How does a nanobody grip a surface where acidic side chains, exposed backbone groups and small hydrophobic patches lie side by side? Polar groups that give up their water need new partners, while nonpolar ones need a close fit. That was the problem posed by this site on a bacterial DUF4314 domain-containing protein.

Target sequence: MKYPNKDYIEHLRRKYPPGTRLQLGCMEDEFPVPPGSMGTVECIDDAGQIHMNWDCGRSLALIPGVDSFSRLPVPKEKDGDAR

Starting nanobody: EVQLLESGGGEVQPGGSLRLSCAASGFTFSDSYMSWYRQAPGKQREWVSTITPSGIPMYAESVKGRFTISRDNAKNTLYLQMSSLRAEDTAVYYCAAAERLGRRIAPREPSGYDYWGQGTLVTVKP

Predicted starting complex, target first:
């Protein structure tokens, strides 16, 4: 089976919109991003890979259901009412 | 045998336009991530643009709004429409392909690509 269900892809795109901050738990790869690395979601492709702009400069994608990662808390907004 | 054959390079005046093509064979084009890279003399290869198998484009900041990547999966061909060309766009442009068979994608890392073309020269006159 080459591609995930379109509903699943839409779910991923809603859950991880561009700009979402993620922290890597672990991934299996020949040249992985180090565990604990943080990055920003660029987009979700039709194969269900999360394209990342890692803070360390890498672009290696995340694979939901295979890699472990977590969403980082969204910082409070500072314009206007935020503290 | 895999081949990526770039074409469409040439000389152009500043502000001009060119359309590059990359004819692909020997792999499953429709399941592949396709990219354009470029290399000016004395510089490292620089990522220009990537397009996913389904046609979702990504661009380097330096070319956003001026270049358009596209693909025709029925013809196994990748395109780069370049407009508003500048002297700094002068380079050899390379087509690159990454087959996805459960493999992780790294669009902006040259080591993430399985196949490379030989390049087509684009010269934007000063």
């Amino acid at each position: 089976m080459k591609y995930p269900n379109k509903d699943y892809i839409e779910h991923l795109r809603r859950k991880y919109p561009p700009g979402t901050r993620l922290q890597l738990g672990c991934m299996e790869d020949e040249f992985p991003v180090p565990p604990g690395s943080m990055g920003t979601v660029e987009c979700i492709d039709d194969a269900g890979q999360i394209h990342m702009n890692w803070d360390c400069g890498r672009s290696l994608a995340l694979i939901p259901g295979v890699d472990s990662f977590s969403r980082l808390p969204v910082p409070k907004e500072k314009d206007g009412d935020a503290r | 045998e895999v081949q990526l054959l770039e074409s469409g390079g040439g000389e152009v005046q500043p502000g001009g336009s060119l359309r590059l093509s990359c004819a692909a064979s020997g792999f499953t084009f429709s399941d592949s991530y396709m990219s354009w890279y470029r290399q000016a003399p004395g510089k490292q290869r620089e990522w220009v643009s990537t397009i996913t198998p389904s046609g979702i484009p990504m661009y380097a900041e330096s070319v956003k709004g001026r270049f358009t990547i596209s693909r025709d999966n029925a013809k196994n061909t990748l395109y780069l429409q370049m407009s508003s060309l500048r002297a700094e766009d002068t380079a050899v442009y390379y087509c690159a392909a990454a087959e996805r068979l459960g493999r992780r994608i790294a669009p902006r890392e040259p080591s993430g690509y399985d196949y490379w073309g030989q390049g087509t020269l684009v010269t934007v006159k000063p």

All structures and binding outcomes here were computed, and none was measured. Numbering runs sequentially along each chain, without an antibody scheme. Each design was made from, and compared with, the best one so far, called the parent sequence.

Design 1 carried p.Arg103Lys/p.Arg108Leu in CDR3. The backbone of Arg103 had hydrogen-bonded to target Gln49, while Arg108 had formed a salt bridge with target Glu42 and hydrogen bonds with Met52 and Ser59. Predicted binding was reduced, and no reliable binding mode emerged. Leucine cannot replace arginine's charge, a plausible cause, although the substitutions were not separated.

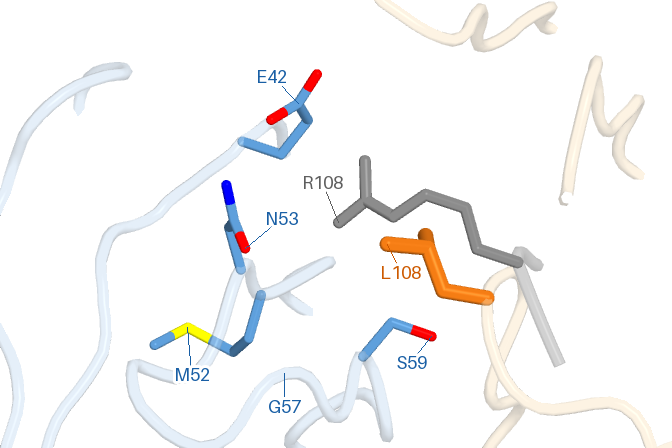
Binder p.Arg108Leu with target Glu42, Met52, Asn53, Gly57 and Ser59, showing the old side chain in gray, the new one in orange and target residues in blue. Dashes in these pictures mark polar contacts in a single prediction; the discussion ignores those that don't recur across predictions.

Design 2 combined p.Arg104Tyr/p.Glu109Arg, also in CDR3. Arg104 had paired with target Asp29 and Asp67, hydrogen-bonded to the Glu28 and Ala61 backbones, and lain against Met27, Leu60, Ala61 and Ile63. Glu109 had formed a salt bridge with target Arg58 and hydrogen bonds with Ser59. This design ranked lower and could not be placed with confidence. Both substitutions removed complementary charges, and Arg109 may also have repelled Arg58.

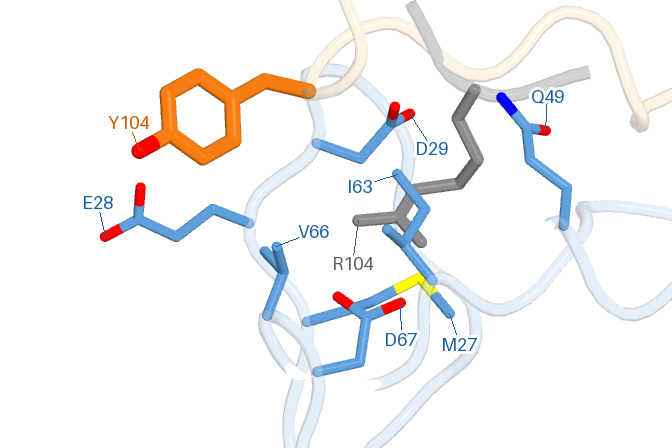
Binder p.Arg104Tyr, laid onto the earlier design's pose, with target Met27, Glu28, Asp29, Gln49, Ile63, Val66 and Asp67.

In design 3, p.Arg104Tyr/p.Arg108Ser replaced both arginines that had reached target Asp29, Asp67 and Glu42. The pair was predicted to be harmful, and the binder's position was uncertain. Neutral hydroxyl groups were probably poor stand-ins for positive charges facing those carboxylates.

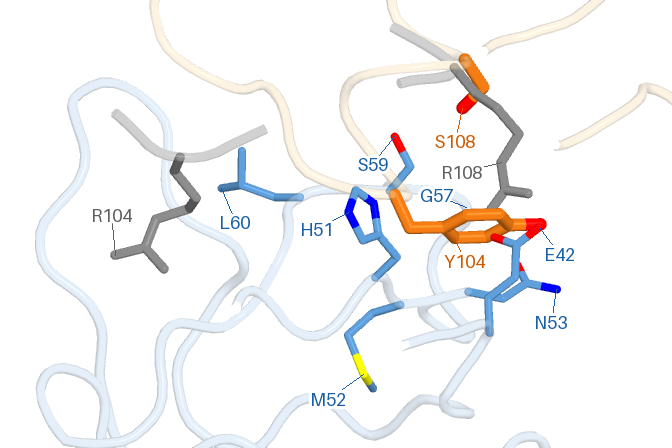
Binder p.Arg104Tyr/p.Arg108Ser, laid onto the earlier design's pose, with target Glu42, His51, Met52, Asn53, Gly57, Ser59 and Leu60.

Design 4 changed only the partner of target Glu42, Met52 and Ser59, through p.Arg108Thr. It was predicted to bind more weakly, with no dependable model of the complex. This isolated position 108 and suggested that arginine's reach, charge or hydrogen-bond donors mattered there.

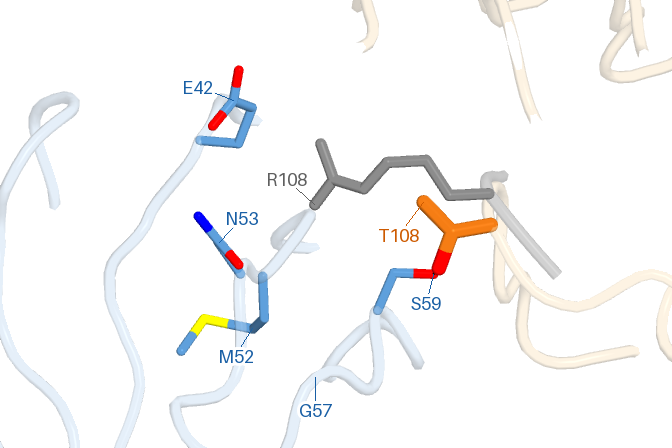
Binder p.Arg108Thr with target Glu42, Met52, Asn53, Gly57 and Ser59.

Design 5 introduced p.Gly102Ile/p.Arg104Tyr. In CDR3, Gly102 had made no lasting target contact, whereas Arg104 had engaged target Asp29 and Asp67. Predicted binding was reduced, and the geometry was unresolved. Losing Arg104 was the common thread with designs 2 and 3, but tyrosine was never tried alone.

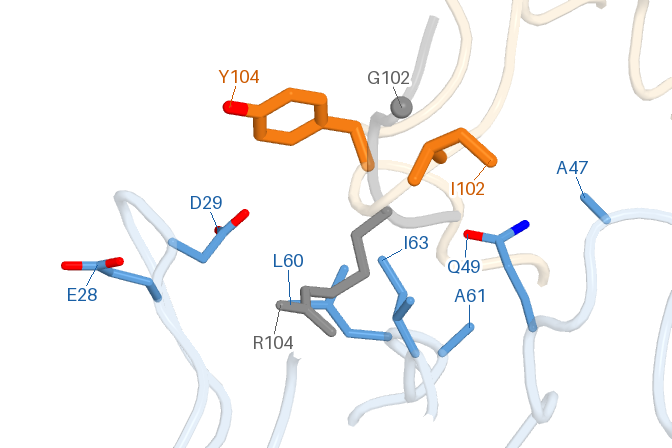
Binder p.Gly102Ile/p.Arg104Tyr with target Glu28, Asp29, Ala47, Gln49, Leu60, Ala61 and Ile63.

Design 6, p.Ile105Val, shortened a CDR3 residue that had rested against target His51 and used its backbone to bond with Gln49 and Ala61. The substitution was predicted to be harmless but was not carried forward. Valine kept the hydrogen bonds and leaned on Gln49 instead, suggesting that the backbone did most of the work.

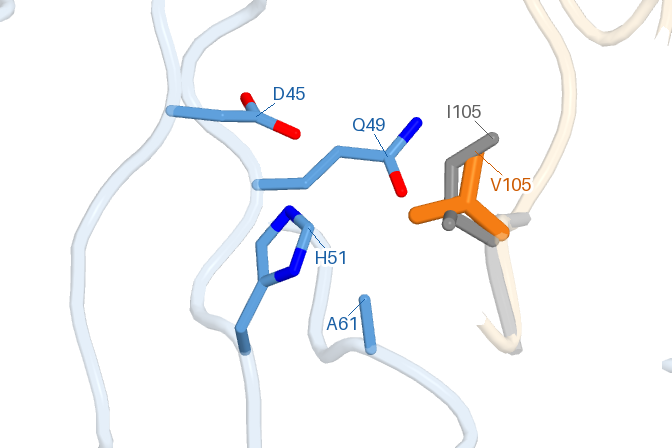
Binder p.Ile105Val with target Asp45, Gln49, His51 and Ala61.

In design 7, p.Glu109Val removed the carboxylate that had engaged target Arg58 and Ser59. It ranked lower and yielded no trustworthy arrangement. Valine's side chain can form neither salt bridges nor hydrogen bonds, which probably left this polar loop without a suitable partner.

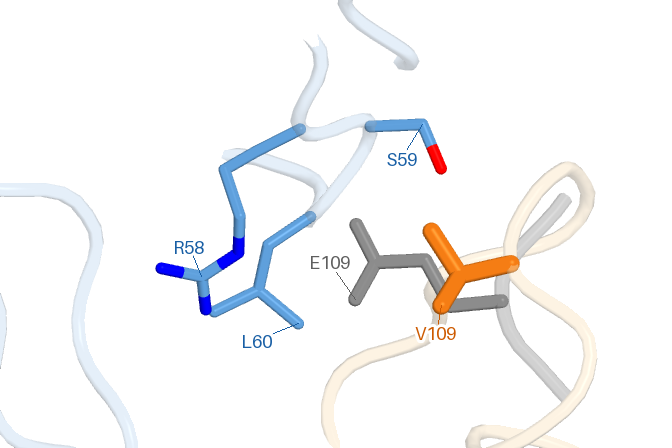
Binder p.Glu109Val with target Arg58, Ser59 and Leu60.

Design 8 brought p.Arg100Gln/p.Ala106Gly into CDR3. Arg100 had only grazed target Gln49, and Ala106 had sat against Leu60. Predicted binding was improved, and this became the parent sequence. Gln100 still grazed Gln49, and Gly106 lightly touched Ser59 and Leu60. Binder Glu109 gained packing against Leu60, while Arg108 lost its bond to the Met52 backbone. Removing the methyl group may have let the loop settle differently, but neither substitution could be credited alone.

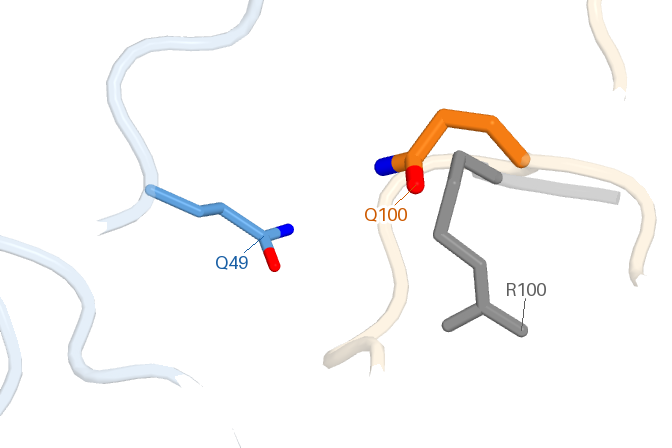
Binder p.Arg100Gln with target Gln49.

Design 9, p.Gly106Ser, added a small polar side chain where glycine had skimmed target Ser59 and Leu60. It was predicted to destabilize the complex. Serine hydrogen-bonded to Ser59 and the Leu60 backbone and packed against Leu60, but binder Glu109 lost its own Leu60 contact. The new bonds apparently did not repay that disturbance.

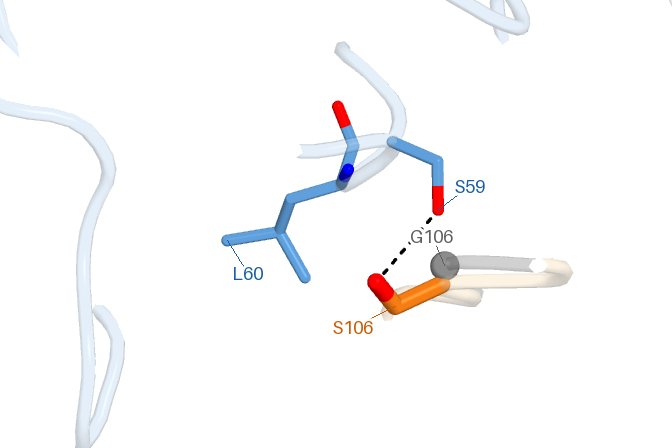
Binder p.Gly106Ser with target Ser59 and Leu60.

Design 10, p.Tyr59Thr/p.Leu101Ser, altered a CDR2 and a CDR3 residue, neither in consistent contact with the target. It ranked higher, and both substitutions were kept. Thr59 just reached target Glu42, while Ser101 still had no regular partner. The contacts did not explain the gain.

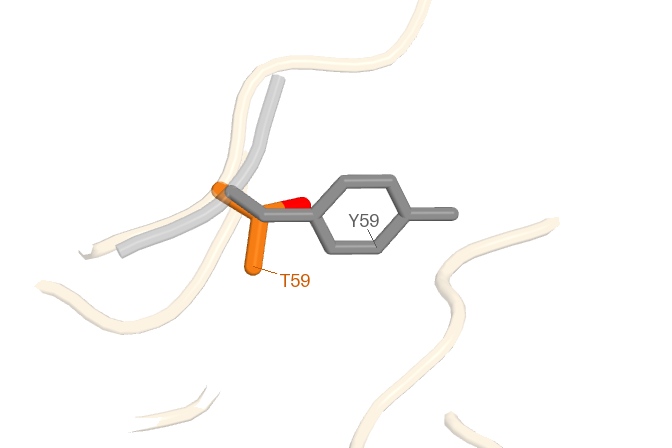
Binder p.Tyr59Thr, with no target residue near enough to draw.

In design 11, p.Met58His replaced a CDR2 side chain that had lain across target Glu42, Cys43 and His51. Predicted binding was sharply reduced. Histidine hydrogen-bonded to Glu42 and packed against Glu42 and Cys43, but lost His51, as did binder Ile105 and Pro107. Elsewhere, binder Tyr33 picked up His51, Asp31 bonded to target Tyr3, and Gln100 shifted from Met1 to Tyr3. Flexible, nonpolar methionine probably fitted this strand surface better than a rigid, polar ring.

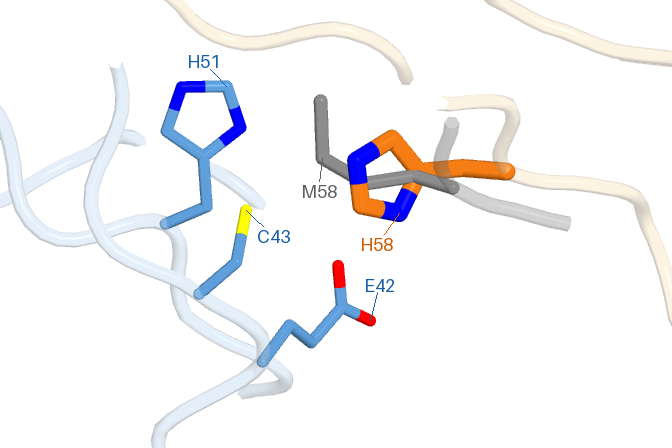
Binder p.Met58His with target Glu42, Cys43 and His51.

Design 12, p.Pro53Gly, changed a CDR2 proline that had brushed target Tyr3. It was predicted to bind more weakly. Glycine made no persistent contact, and binder Pro107 came away from target His51. Proline's rigidity may have helped hold CDR2 in shape.

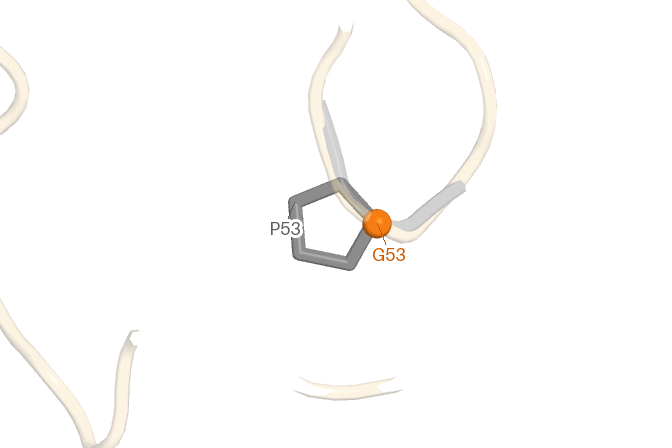
Binder p.Pro53Gly, with the old binder laid onto the new pose and no target residue near enough to draw.

Design 13, p.Pro107Val, changed the CDR3 proline that had rested on target His51. It was predicted to bind more tightly and became the parent sequence. The Val107 backbone hydrogen-bonded to target Ser59. Binder Asp31 gained a bond to Tyr3 and Arg104 gained packing against Ala61, while Ile105 lost His51. Unlike proline, valine has a backbone NH and more conformational freedom, either of which could have helped it engage Ser59.

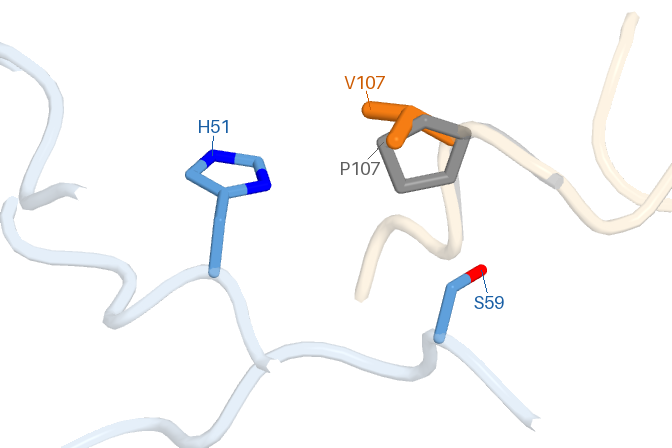
Binder p.Pro107Val with target His51 and Ser59.

In design 14, p.Gly106Glu put an acid where glycine had made glancing contact with target Ser59 and Leu60. Predicted binding was essentially unchanged, so glycine stayed. Glu106 packed along Arg58, Ser59 and Leu60, formed a salt bridge with Arg58 and bonded to the Ser59 backbone. Binder Ile105 regained His51, but Glu109 lost its contacts with Arg58 and the Ser59 backbone. One glutamate seemed simply to take over from another.

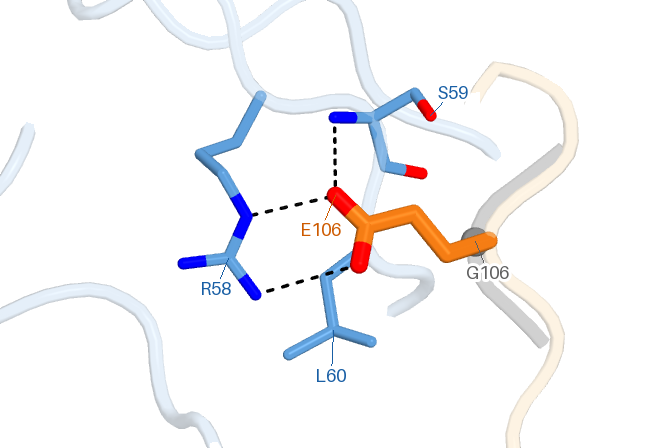
Binder p.Gly106Glu with target Arg58, Ser59 and Leu60.

Design 15 carried p.Asp31Ile in CDR1, where aspartate had hydrogen-bonded to target Tyr3. It ranked lower. Isoleucine hardly reached Tyr3, although binder Ile105 regained His51. The likely cost was the hydrogen bond, which a hydrocarbon side chain cannot make.

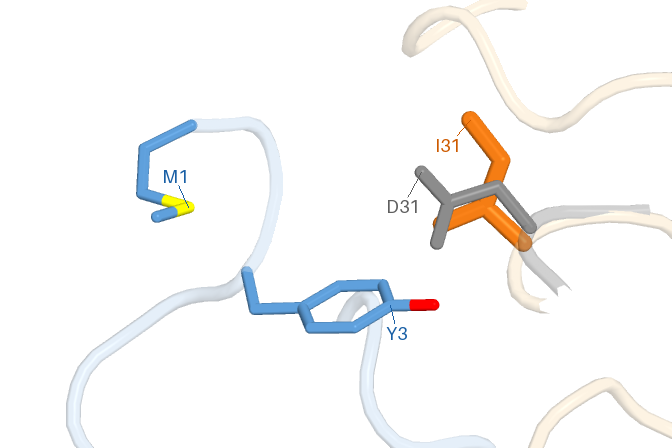
Binder p.Asp31Ile with target Met1 and Tyr3.

Design 16, p.Gly106Lys, put a positive charge at the glycine beside target Ser59 and Leu60. It was predicted to destabilize the complex greatly. Lysine formed a salt bridge with target Asp29 and lay against Leu60, and binder Ile105 regained His51. However, Glu109 lost a hydrogen bond to Ser59 and its Leu60 packing. Since glutamate had been tolerated, size alone was an unlikely cause. Lysine, like serine, may have displaced Glu109, with its charge near target Arg58 perhaps adding a penalty.

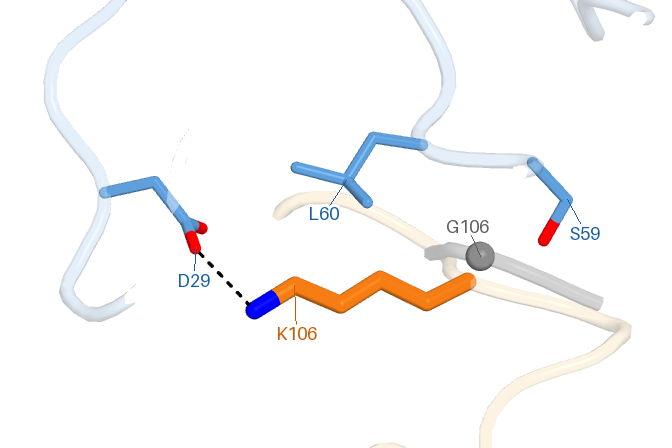
Binder p.Gly106Lys with target Asp29, Ser59 and Leu60.

Design 17 combined p.Met58Tyr/p.Arg104Asp. Met58 had covered target Glu42, Cys43 and His51, and Arg104 had paired with Asp29 and Asp67. It ranked far lower, without a credible bound structure. An aspartate facing those acids would be expected to repel them, though the bulky tyrosine may also have contributed.

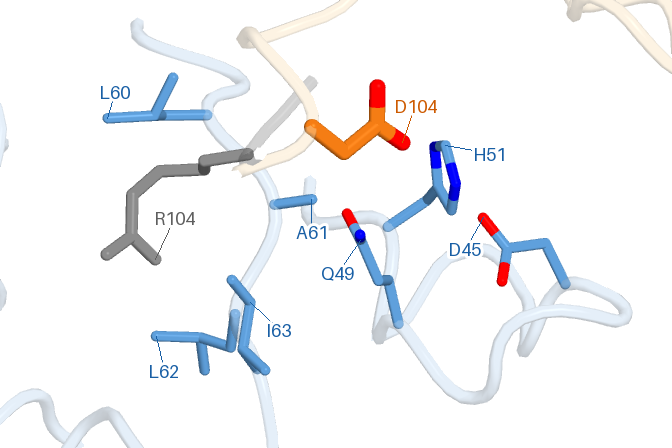
Binder p.Arg104Asp with target Asp45, Gln49, His51, Leu60, Ala61, Leu62 and Ile63.

The best overall was design 13, carrying p.Tyr59Thr/p.Arg100Gln/p.Leu101Ser/p.Ala106Gly/p.Pro107Val. It ranked far higher than the starting nanobody, and its interface was predicted with moderate confidence.

Final sequence: EVQLLESGGGEVQPGGSLRLSCAASGFTFSDSYMSWYRQAPGKQREWVSTITPSGIPMTAESVKGRFTISRDNAKNTLYLQMSSLRAEDTAVYYCAAAEQSGRRIGVREPSGYDYWGQGTLVTVKP

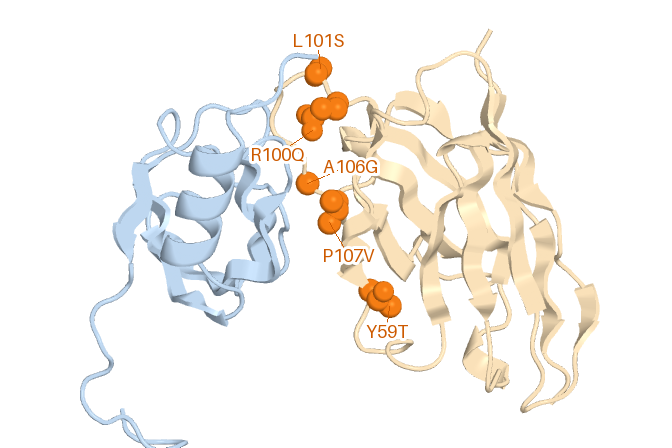
The whole final complex, with the target in pale blue, the binder in pale orange and side chains that differ from the start as orange spheres.

Overall, the predictions favored a CDR3 that matched the target's charges and hydrogen-bonding groups. Binder Arg104 supplied a long, positive side chain for target Asp29, Asp67 and the neighboring hydrophobic patch, while Glu109 supplied an acid for Arg58 and Ser59. Arginine was also favored at 108, where it ended up bonding to target Asn53 and the Gly57 and Arg58 backbones. The binder backbone at 103, 105 and 107 engaged target Gln49, Ala61 and Ser59, with isoleucine or valine acceptable at 105, glycine or glutamate at 106, and valine preferred over proline at 107.

Outside CDR3, the predictions favored flexible, nonpolar Met58, hydrogen-bonding Asp31 and rigid Pro53. Binder Tyr33 and Ser54 bonded to target Asp45 and Asp46 but were never varied. The changes to avoid, by these predictions, were removing the charges at 104, 108 or 109, placing a ring at 58, and putting serine or lysine at 106, where new contacts came at the expense of existing ones.